# Shaping a minibinder for phage regulatory protein CII

Our target is the phage regulatory protein CII, or possibly one domain of it, and our binder is a helical miniprotein of 92 residues.

Target sequence: MNSKDIQRLLLIDCKNSSGGITSLAHALSKCPKIFSNKINVECESNHLSFQEAIDLIVMTNSIRTLSAMASSVDHILVPMPNCNVSNADVVQRFVDLSIQCGQLGQKMKKAMAEDSELGVALSIKEKREMANVVKQMTAICLCLELELDEK

Starting binder: MSKVEEAKEALKELGLDPFKRKKLALLIAYIIPGKAFSEEKIEKQIERQLKSKEDKKAFLKVLLKLAKKYAKKDKEAEKRVKRIERILKKLN

The predicted pose of the binder on its target:
Amino acid sequence: MNSKDIQRLLLIDCKNSSGGITSLAHALSKCPKIFSNKINVECESNHLSFQEAIDLIVMTNSIRTLSAMASSVDHILVPMPNCNVSNADVVQRFVDLSIQCGQLGQKMKKAMAEDSELGVALSIKEKREMANVVKQMTAICLCLELELDEK
Amino acid sequence: MSKVEEAKEALKELGLDPFKRKKLALLIAYIIPGKAFSEEKIEKQIERQLKSKEDKKAFLKVLLKLAKKYAKKDKEAEKRVKRIERILKKLN
């Protein structure tokens, strides 16, 4: 995926936003026609600045644009966790992680039993349920990393 | 002064980190001139960005203050002011 392809993702999210490109231009105190040309990858005379691209990503919540940029440098995005929801300390976070790992193991064991004759084949529902547990485990690990980093 | 910079200045009193202050300023600048922003869409944006009721109220007060300032400029802005007022009342 090249840089023009990445900018096309942002253009799509801008067009699909509430009020479209016109509302985004007004929010940034820009002329809608000039701003539309800036977003358009085929317009050679007008270019989107880096700051404008960041502001558009924020306003449209264009996570897929950010993900495409991260992928171009062999990285992925993960959501920022909310480490303050449970008031958990480091010990409780280790306990919570162990519980989630056990839940994941139980779900895998159940899935293998249901497919024992044909090998492990996870349904779409089973994959989604396991992915949700993995996402919770990832959030706990990120919070642990932040607390174990002595800053 | 741009609408974003004005919104950033108005959010200064909330004591937010600079990135969150800029993010909320962009949201304010996006909501105020947006003709297609229903009460439900505004509520959804606030819920996505802010977690505590206290933070939501503080943000809505800033949003209302600026929306009232821009309402003196056109009648569609007055409708947006009324939507923001209704959302704030729901939280009280």
């Amino acid at each position: 995926m090249n840089s023009k392809d990445i900018q096309r993702l942002l253009l799509i999210d801008c067009k699909n936003s509430s009020g479209g490109i016109t509302s985004l231009a007004h929010a940034l105190s820009k002329c809608p026609k000039i701003f539309s040309n800036k977003i358009n990858v085929e317009c050679e005379s007008n270019h989107l600045s880096f700051q404008e691209a960041i502001d558009l990503i924020v306003m449209t919540n264009s996570i897929r644009t950010l993900s495409a940029m991260a992928s171009s440098v062999d990285h992925i995005l993960v959501p920022m966790p909310n480490c303050n929801v449970s008031n958990a300390d480091v010990v409780q976070r280790f306990v919570d992680l162990s519980i989630q790992c056990g839940q994941l193991g139980q779900k895998m064991k159940k899935a293998m039993a249901e497919d024992s004759e044909l090998g492990v084949a996870l349904s779409i529902k089973e994959k989604r349920e396991m992915a949700n547990v993995v996402k919770q485990m990832t959030a706990i690990c990120l919070c642990l990393e932040l607390e174990l980093d002595e800053k | 002064m741009s609408k974003v910079e004005e919104a950033k200045e108005a959010l200064k009193e909330l004591g937010l980190d600079p990135f969150k202050r800029k993010k909320l300023a962009l949201l304010i600048a996006y909501i105020i001139p947006g003709k297609a922003f229903s009460e439900e869409k505004i509520e959804k944006q606030i819920e996505r960005q802010l977690k505590s009721k206290e933070d939501k109220k503080a943000f809505l007060k800033v949003l209302l203050k600026l929306a009232k300032k821009y309402a003196k400029k056109d009648k569609e802005a007055e409708k947006r002011v009324k939507r923001i007022e209704r959302i704030l009342k729901k939280l009280n």

The target's site combines a helical stretch from Ser23 to Leu28, another bearing Asp55, Val58 and Met59, and the loop residues Ser17 to Gly19, Ser29 and Asn61. Each step modifies the baseline, meaning the best design so far. All structures and binding effects here are model predictions, not experimental findings.

## 1. K41E

Does K41E, do you think, leave the target bound more firmly than the starting design does? No, about as firmly, in the prediction. On the binder's third helix, Lys41 only grazes target Ser18, whereas glutamate hydrogen-bonds to it. The new bond brings no evident benefit, so lysine stays.

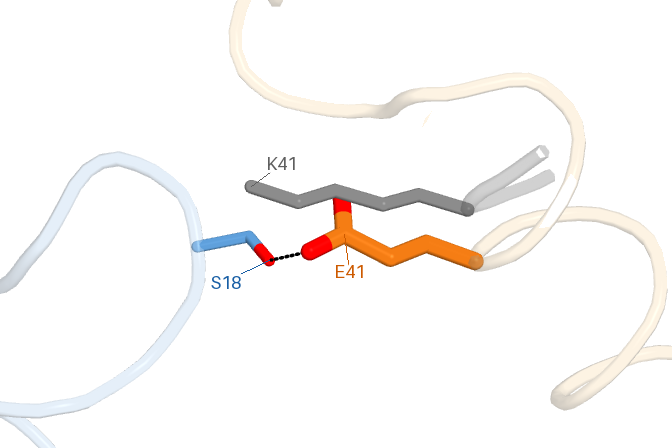
K41E beside target Ser18, with the old side chain in gray, the new one in orange and target residues in blue. Only one of the repeated predictions is pictured each time, with dashes for its possible hydrogen bonds; only those that persist from model to model count as bonds in the text.

## 2. L26H

Suppose L26H were present: would we have a poorer binder? Yes, a far poorer one is predicted. Leu26, on the binder's second helix, rests against target Asp55, Val58 and Met59, and with histidine the binder cannot be placed reliably. A polar ring probably suits this largely nonpolar patch badly.

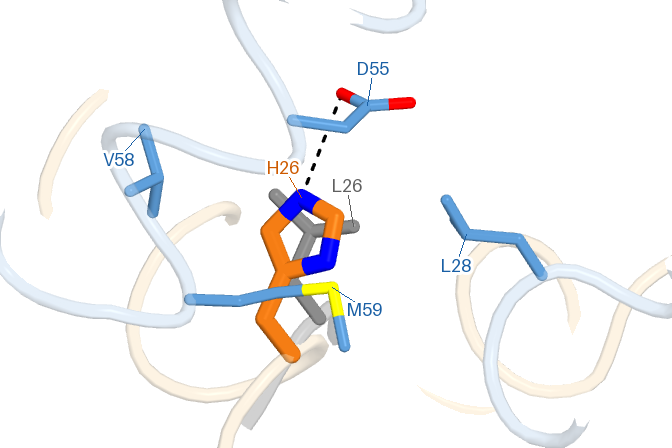
L26H with target Leu28, Asp55, Val58 and Met59.

## 3. K3G

Should we prioritize K3G when choosing binders to make? No, predicted binding falls. Lys3, on the binder's first helix, merely brushes target His26, Ala27 and Ser29, yet glycine leaves the binding arrangement uncertain. Its flexibility may weaken the helix.

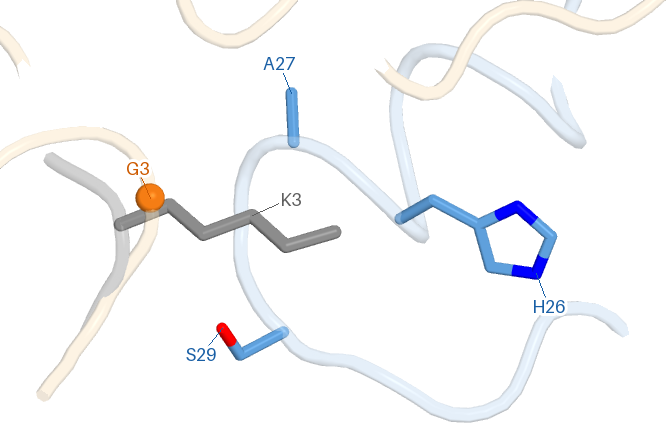
K3G with target His26, Ala27 and Ser29.

## 4. F37P

How would you rate F37P for affinity: positive, negative or null? Negative, the prediction says. The binder's loop residue Phe37 lies against target Ser18, and with proline no dependable complex emerges. Proline restricts the backbone and perhaps bends this loop unfavorably.

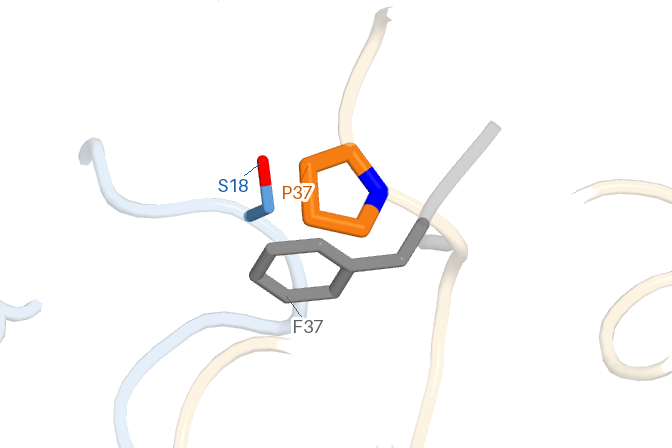
F37P with target Ser18.

## 5. P33E

I wonder whether P33E holds the target more firmly than the baseline does; what would you say? Yes, more firmly, as modelled, and it becomes the baseline.

Pro33, on the binder's second helix, has no lasting contact with the target. Glutamate settles against target His26 and Ala27, and its backbone hydrogen-bonds to target Ser23, although binder Arg48 leaves target Asn61. The gain could come from these contacts or from relieving the helix of a proline.

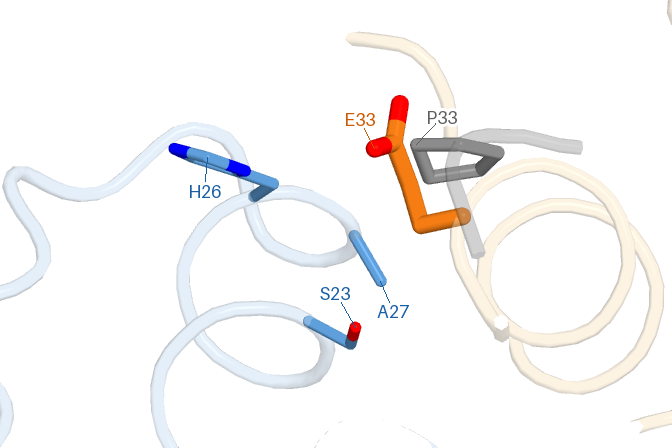
P33E with target Ser23, His26 and Ala27.

## 6. Y30W

Suppose we add Y30W: would binding suffer? No, it is predicted to improve, and we carry the replacement forward.

In the baseline's second helix, Tyr30 hydrogen-bonds to target Ser17 and the Ser18 backbone while touching Leu24 and Met59. Tryptophan spreads across target Ser17, Leu24, Ala27 and Met59 and hydrogen-bonds to Ser23. A broad ring with an NH donor plausibly suits this partly polar surface.

The binder's neighboring residues adjust too. The backbones of Gly34 and Ala36 now bond to target Ser23 and Ser18, respectively, while binder Glu33 loses its bond to target Ser23 and, like binder Ala29, eases away from target Ala27.

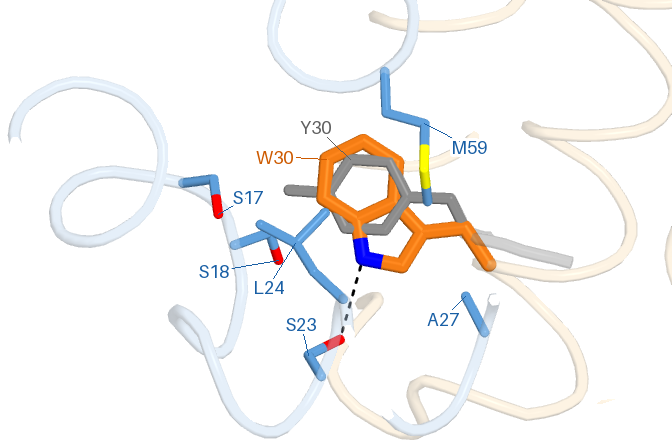
Y30W with target Ser17, Ser18, Ser23, Leu24, Ala27 and Met59.

## 7. Q45N

Does Q45N deserve priority? No, computed binding falls. Neither glutamine nor the shorter asparagine keeps contact with the target from the binder's third helix. Elsewhere, binder Glu33 regains target Ala27, and the backbone bonds from binder Gly34 and Ala36 disappear. The effect seems indirect, and its cause is unclear.

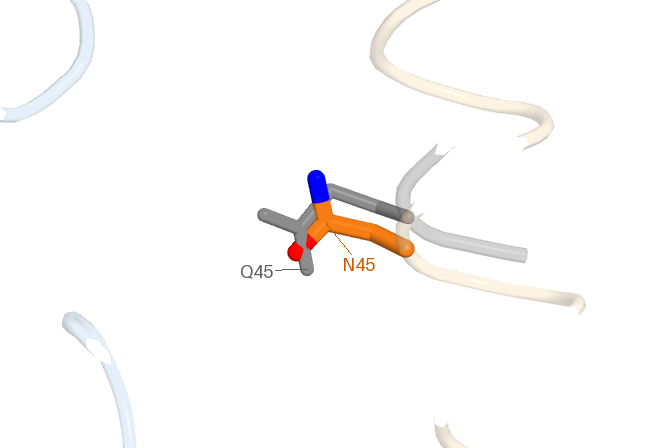
Q45N, with no target residue near enough to be drawn.

## 8. A29S

Is A29S positive, negative or null for affinity? Negative, by prediction. Ala29, on the binder's second helix, now just skims target Ala27. Serine presses against that residue and hydrogen-bonds to its backbone. The added contact does not explain the decline, though stripping water from a hydroxyl may cost more than the bond repays.

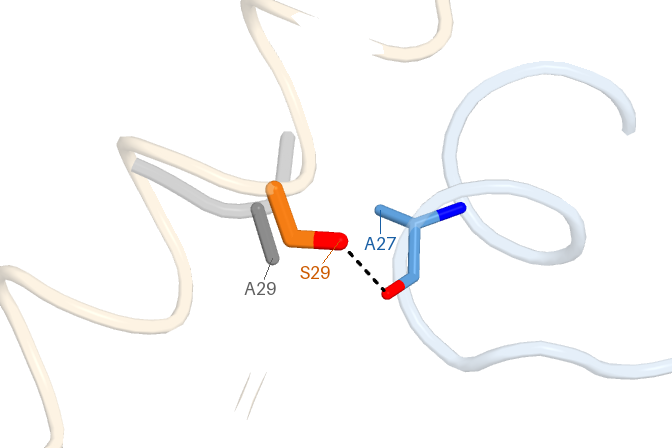
A29S with target Ala27.

## 9. K23W

Would you expect K23W to grip the target more firmly than the baseline? No, the modelled grip is far weaker. Lysine and tryptophan both meet target Val58 from the binder's second helix. With tryptophan, however, binder Leu26 loses that valine, and the binder's Gly34 and Ala36 bonds vanish, while its Phe37 returns to target Ser18. The bulky ring may push the helix out of position.

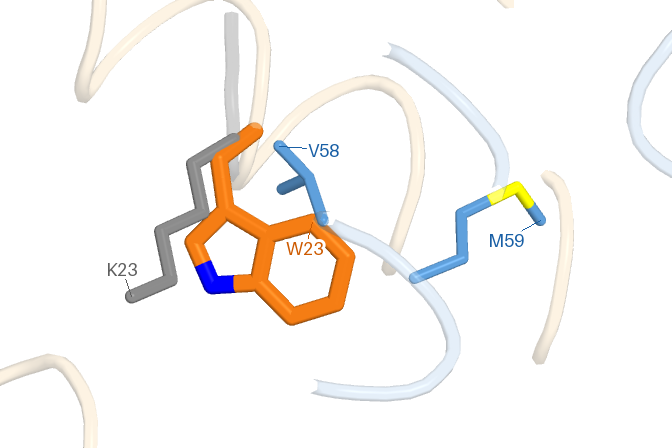
K23W with target Val58 and Met59.

## 10. V4L

Imagine V4L in place: is the binder poorer? Yes, much poorer in the prediction. Val4, on the binder's first helix, lightly touches target Ala27 and Leu28, and leucine grazes only Ala27. The binder's Leu26, Gly34, Ala36 and Phe37 contacts shift just as in the previous step. Perhaps the larger side chain disturbs how the binder's helices fit together.

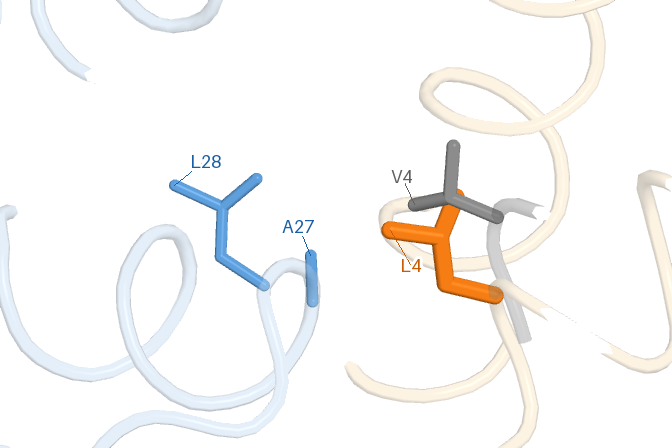
V4L with target Ala27 and Leu28.

## 11. G34D

Should G34D move up our list of binders to make? No, down, since expected binding drops. Gly34, in the binder's second helix, bonds through its backbone to target Ser23. Aspartate instead lies against target Ser18 and Ser23 and hydrogen-bonds to Ser18, which loses its bonds to binder Ala36 and Lys41. Although binder Ala29 recovers target Ala27, a side chain here may crowd the serines.

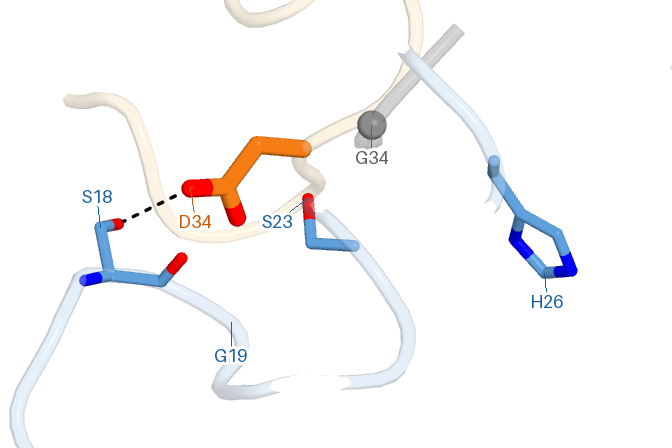
G34D with target Ser18, Gly19, Ser23 and His26.

## 12. L26V

What rating does L26V earn for affinity: positive, negative or null? Strongly negative, as computed. Binder Leu26 reaches target Asp55, Val58 and Met59, but valine yields no trustworthy placement. Taken with histidine, this suggests that leucine's length and shape matter along with its nonpolar character.

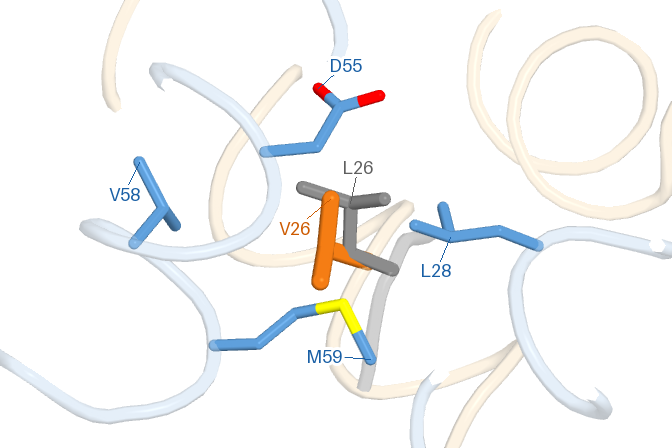
L26V with target Leu28, Asp55, Val58 and Met59.

## 13. F37M, K41E and Y70R

What is your guess: do F37M, K41E and Y70R together bind the target more firmly? Yes, firmer binding is predicted, and all three enter the baseline.

In the binder's loop, Met37 brushes target Ser18 as phenylalanine does. Binder Glu41 only grazes that serine, where the baseline's lysine forms a hydrogen bond. Position 70, on the binder's fourth helix, has no consistent target contact either way. Binder Ala29 regains target Ala27, and binder Ala36 loses its bond to target Ser18. These contacts do not explain the gain, and no single replacement can claim it.

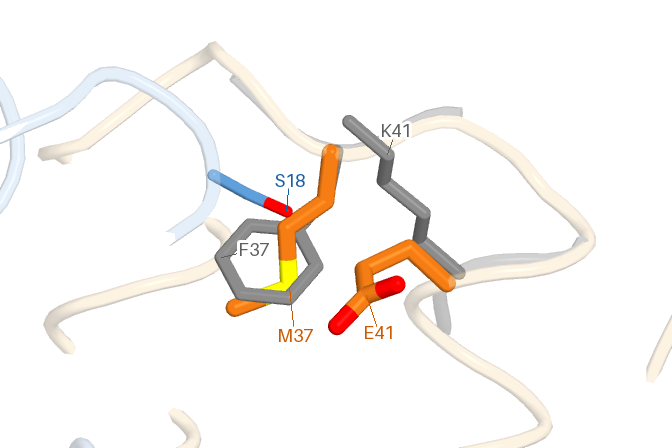
K41E and F37M with target Ser18.

## 14. V4T, A29V and R48E

Suppose V4T, A29V and R48E arrive together: is this a poorer binder? Yes, according to the prediction. Binder Thr4 gives up valine's faint contacts, while binder Val29 rests on target Ala27 as alanine does. On the binder's third helix, Arg48 by now bonds to the backbone of target Val58 and leans on Asn61, and glutamate does neither. It is shorter and cannot donate that hydrogen bond, which may matter, but the three effects cannot be separated.

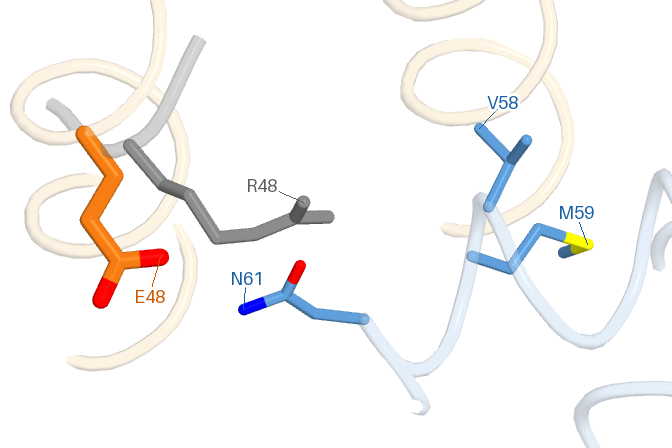
R48E with target Val58, Met59 and Asn61.

## 15. A36P

Is there reason to prioritize A36P? None in particular: predicted binding is about unchanged, and the baseline stands. The binder's loop residue Ala36 skims target Ser18, Gly19 and Ser23, whereas proline makes no persistent contact. Binder Gly34 loses its bond to target Ser23. Possibly in compensation, binder Trp30 meets target Ser18 and bonds to its backbone, and binder Lys35 reaches target Gly19.

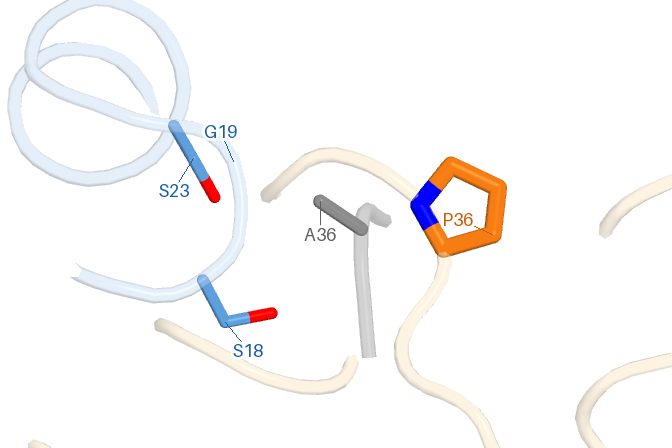
A36P with target Ser18, Gly19 and Ser23.

## 16. L26F, A29I and G34M

Would you call L26F, A29I and G34M together positive, negative or null? Heavily negative for predicted affinity. In the baseline's second helix, Leu26 covers the patch around target Val58, Ala29 meets target Ala27, and Gly34 bonds to target Ser23. With all three enlarged, no convincing complex forms. Crowding is plausible, though we cannot assign it to one position.

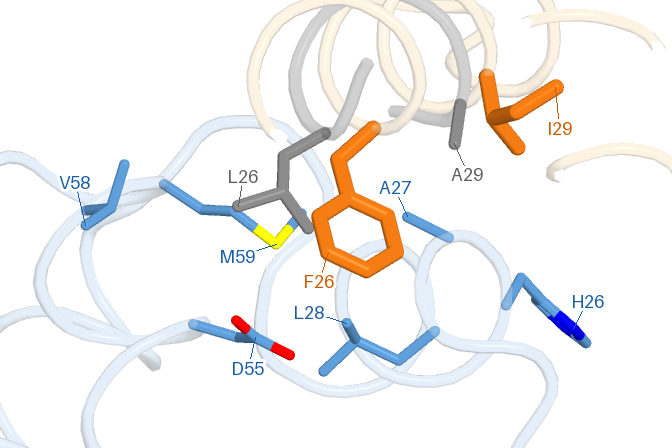
L26F and A29I with target His26, Ala27, Leu28, Asp55, Val58 and Met59.

## 17. K23S, E33M and A36M

Do K23S, E33M and A36M, in your view, tighten the hold on the target? No, the modelled hold is about as firm, so we keep the baseline. Binder Ser23 scarcely reaches target Val58, on which lysine rests. Binder Met33 grazes target His26 and Ala27 as glutamate now does, and binder Met36 drops alanine's light contacts. The binder's Trp30, Lys35 and Gly34 trade contacts as they do with A36P, so gains and losses may cancel.

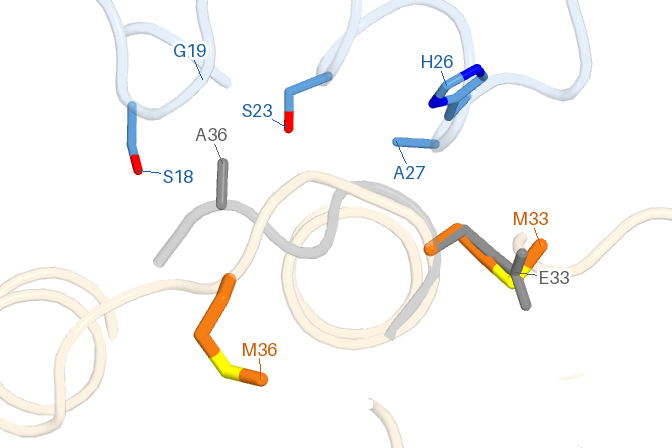
E33M and A36M with target Ser18, Gly19, Ser23, His26 and Ala27.

## What this target wants

The best design comes from step 13. It carries Y30W, P33E, F37M, K41E and Y70R, has a confidently modelled interface, and is predicted to bind far better than the start.

Final binder: MSKVEEAKEALKELGLDPFKRKKLALLIAWIIEGKAMSEEEIEKQIERQLKSKEDKKAFLKVLLKLAKKRAKKDKEAEKRVKRIERILKKLN

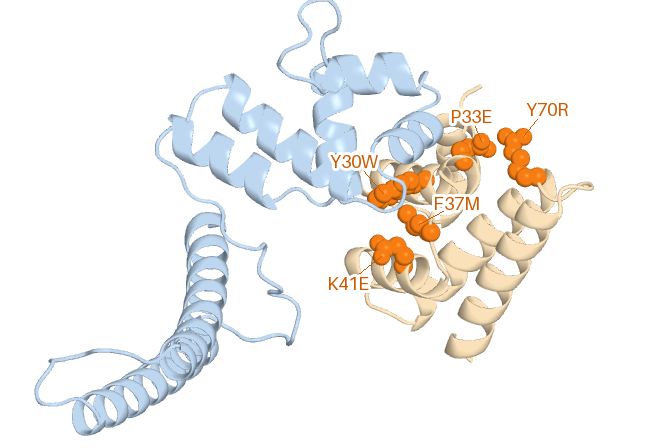
The final complex, with the target in pale blue, the binder in pale orange and side chains that differ from the start as orange spheres.

The predictions favor an interface built on the binder's second helix, with leucine at 26 against target Asp55, Val58 and Met59, and tryptophan at 30 covering target Ser17, Leu24, Ala27 and Met59 while bonding to Ser23. Around them, binder Lys22 forms a salt bridge with target Asp55, though no step tests it, and binder Lys23 and Arg48 engage target Val58, with the arginine also reaching Asn61.

On the binder, they also favor small residues, Ala29 and Gly34, facing the target helix, and glutamate over proline at 33. They disfavor histidine or valine at 26, tryptophan at 23, serine at 29, aspartate at 34 and proline at 37. Even positions with little or no target contact call for care, since K3G, V4L and Q45N all lower predicted binding. Fit appears to count for more here than an added hydrogen bond alone.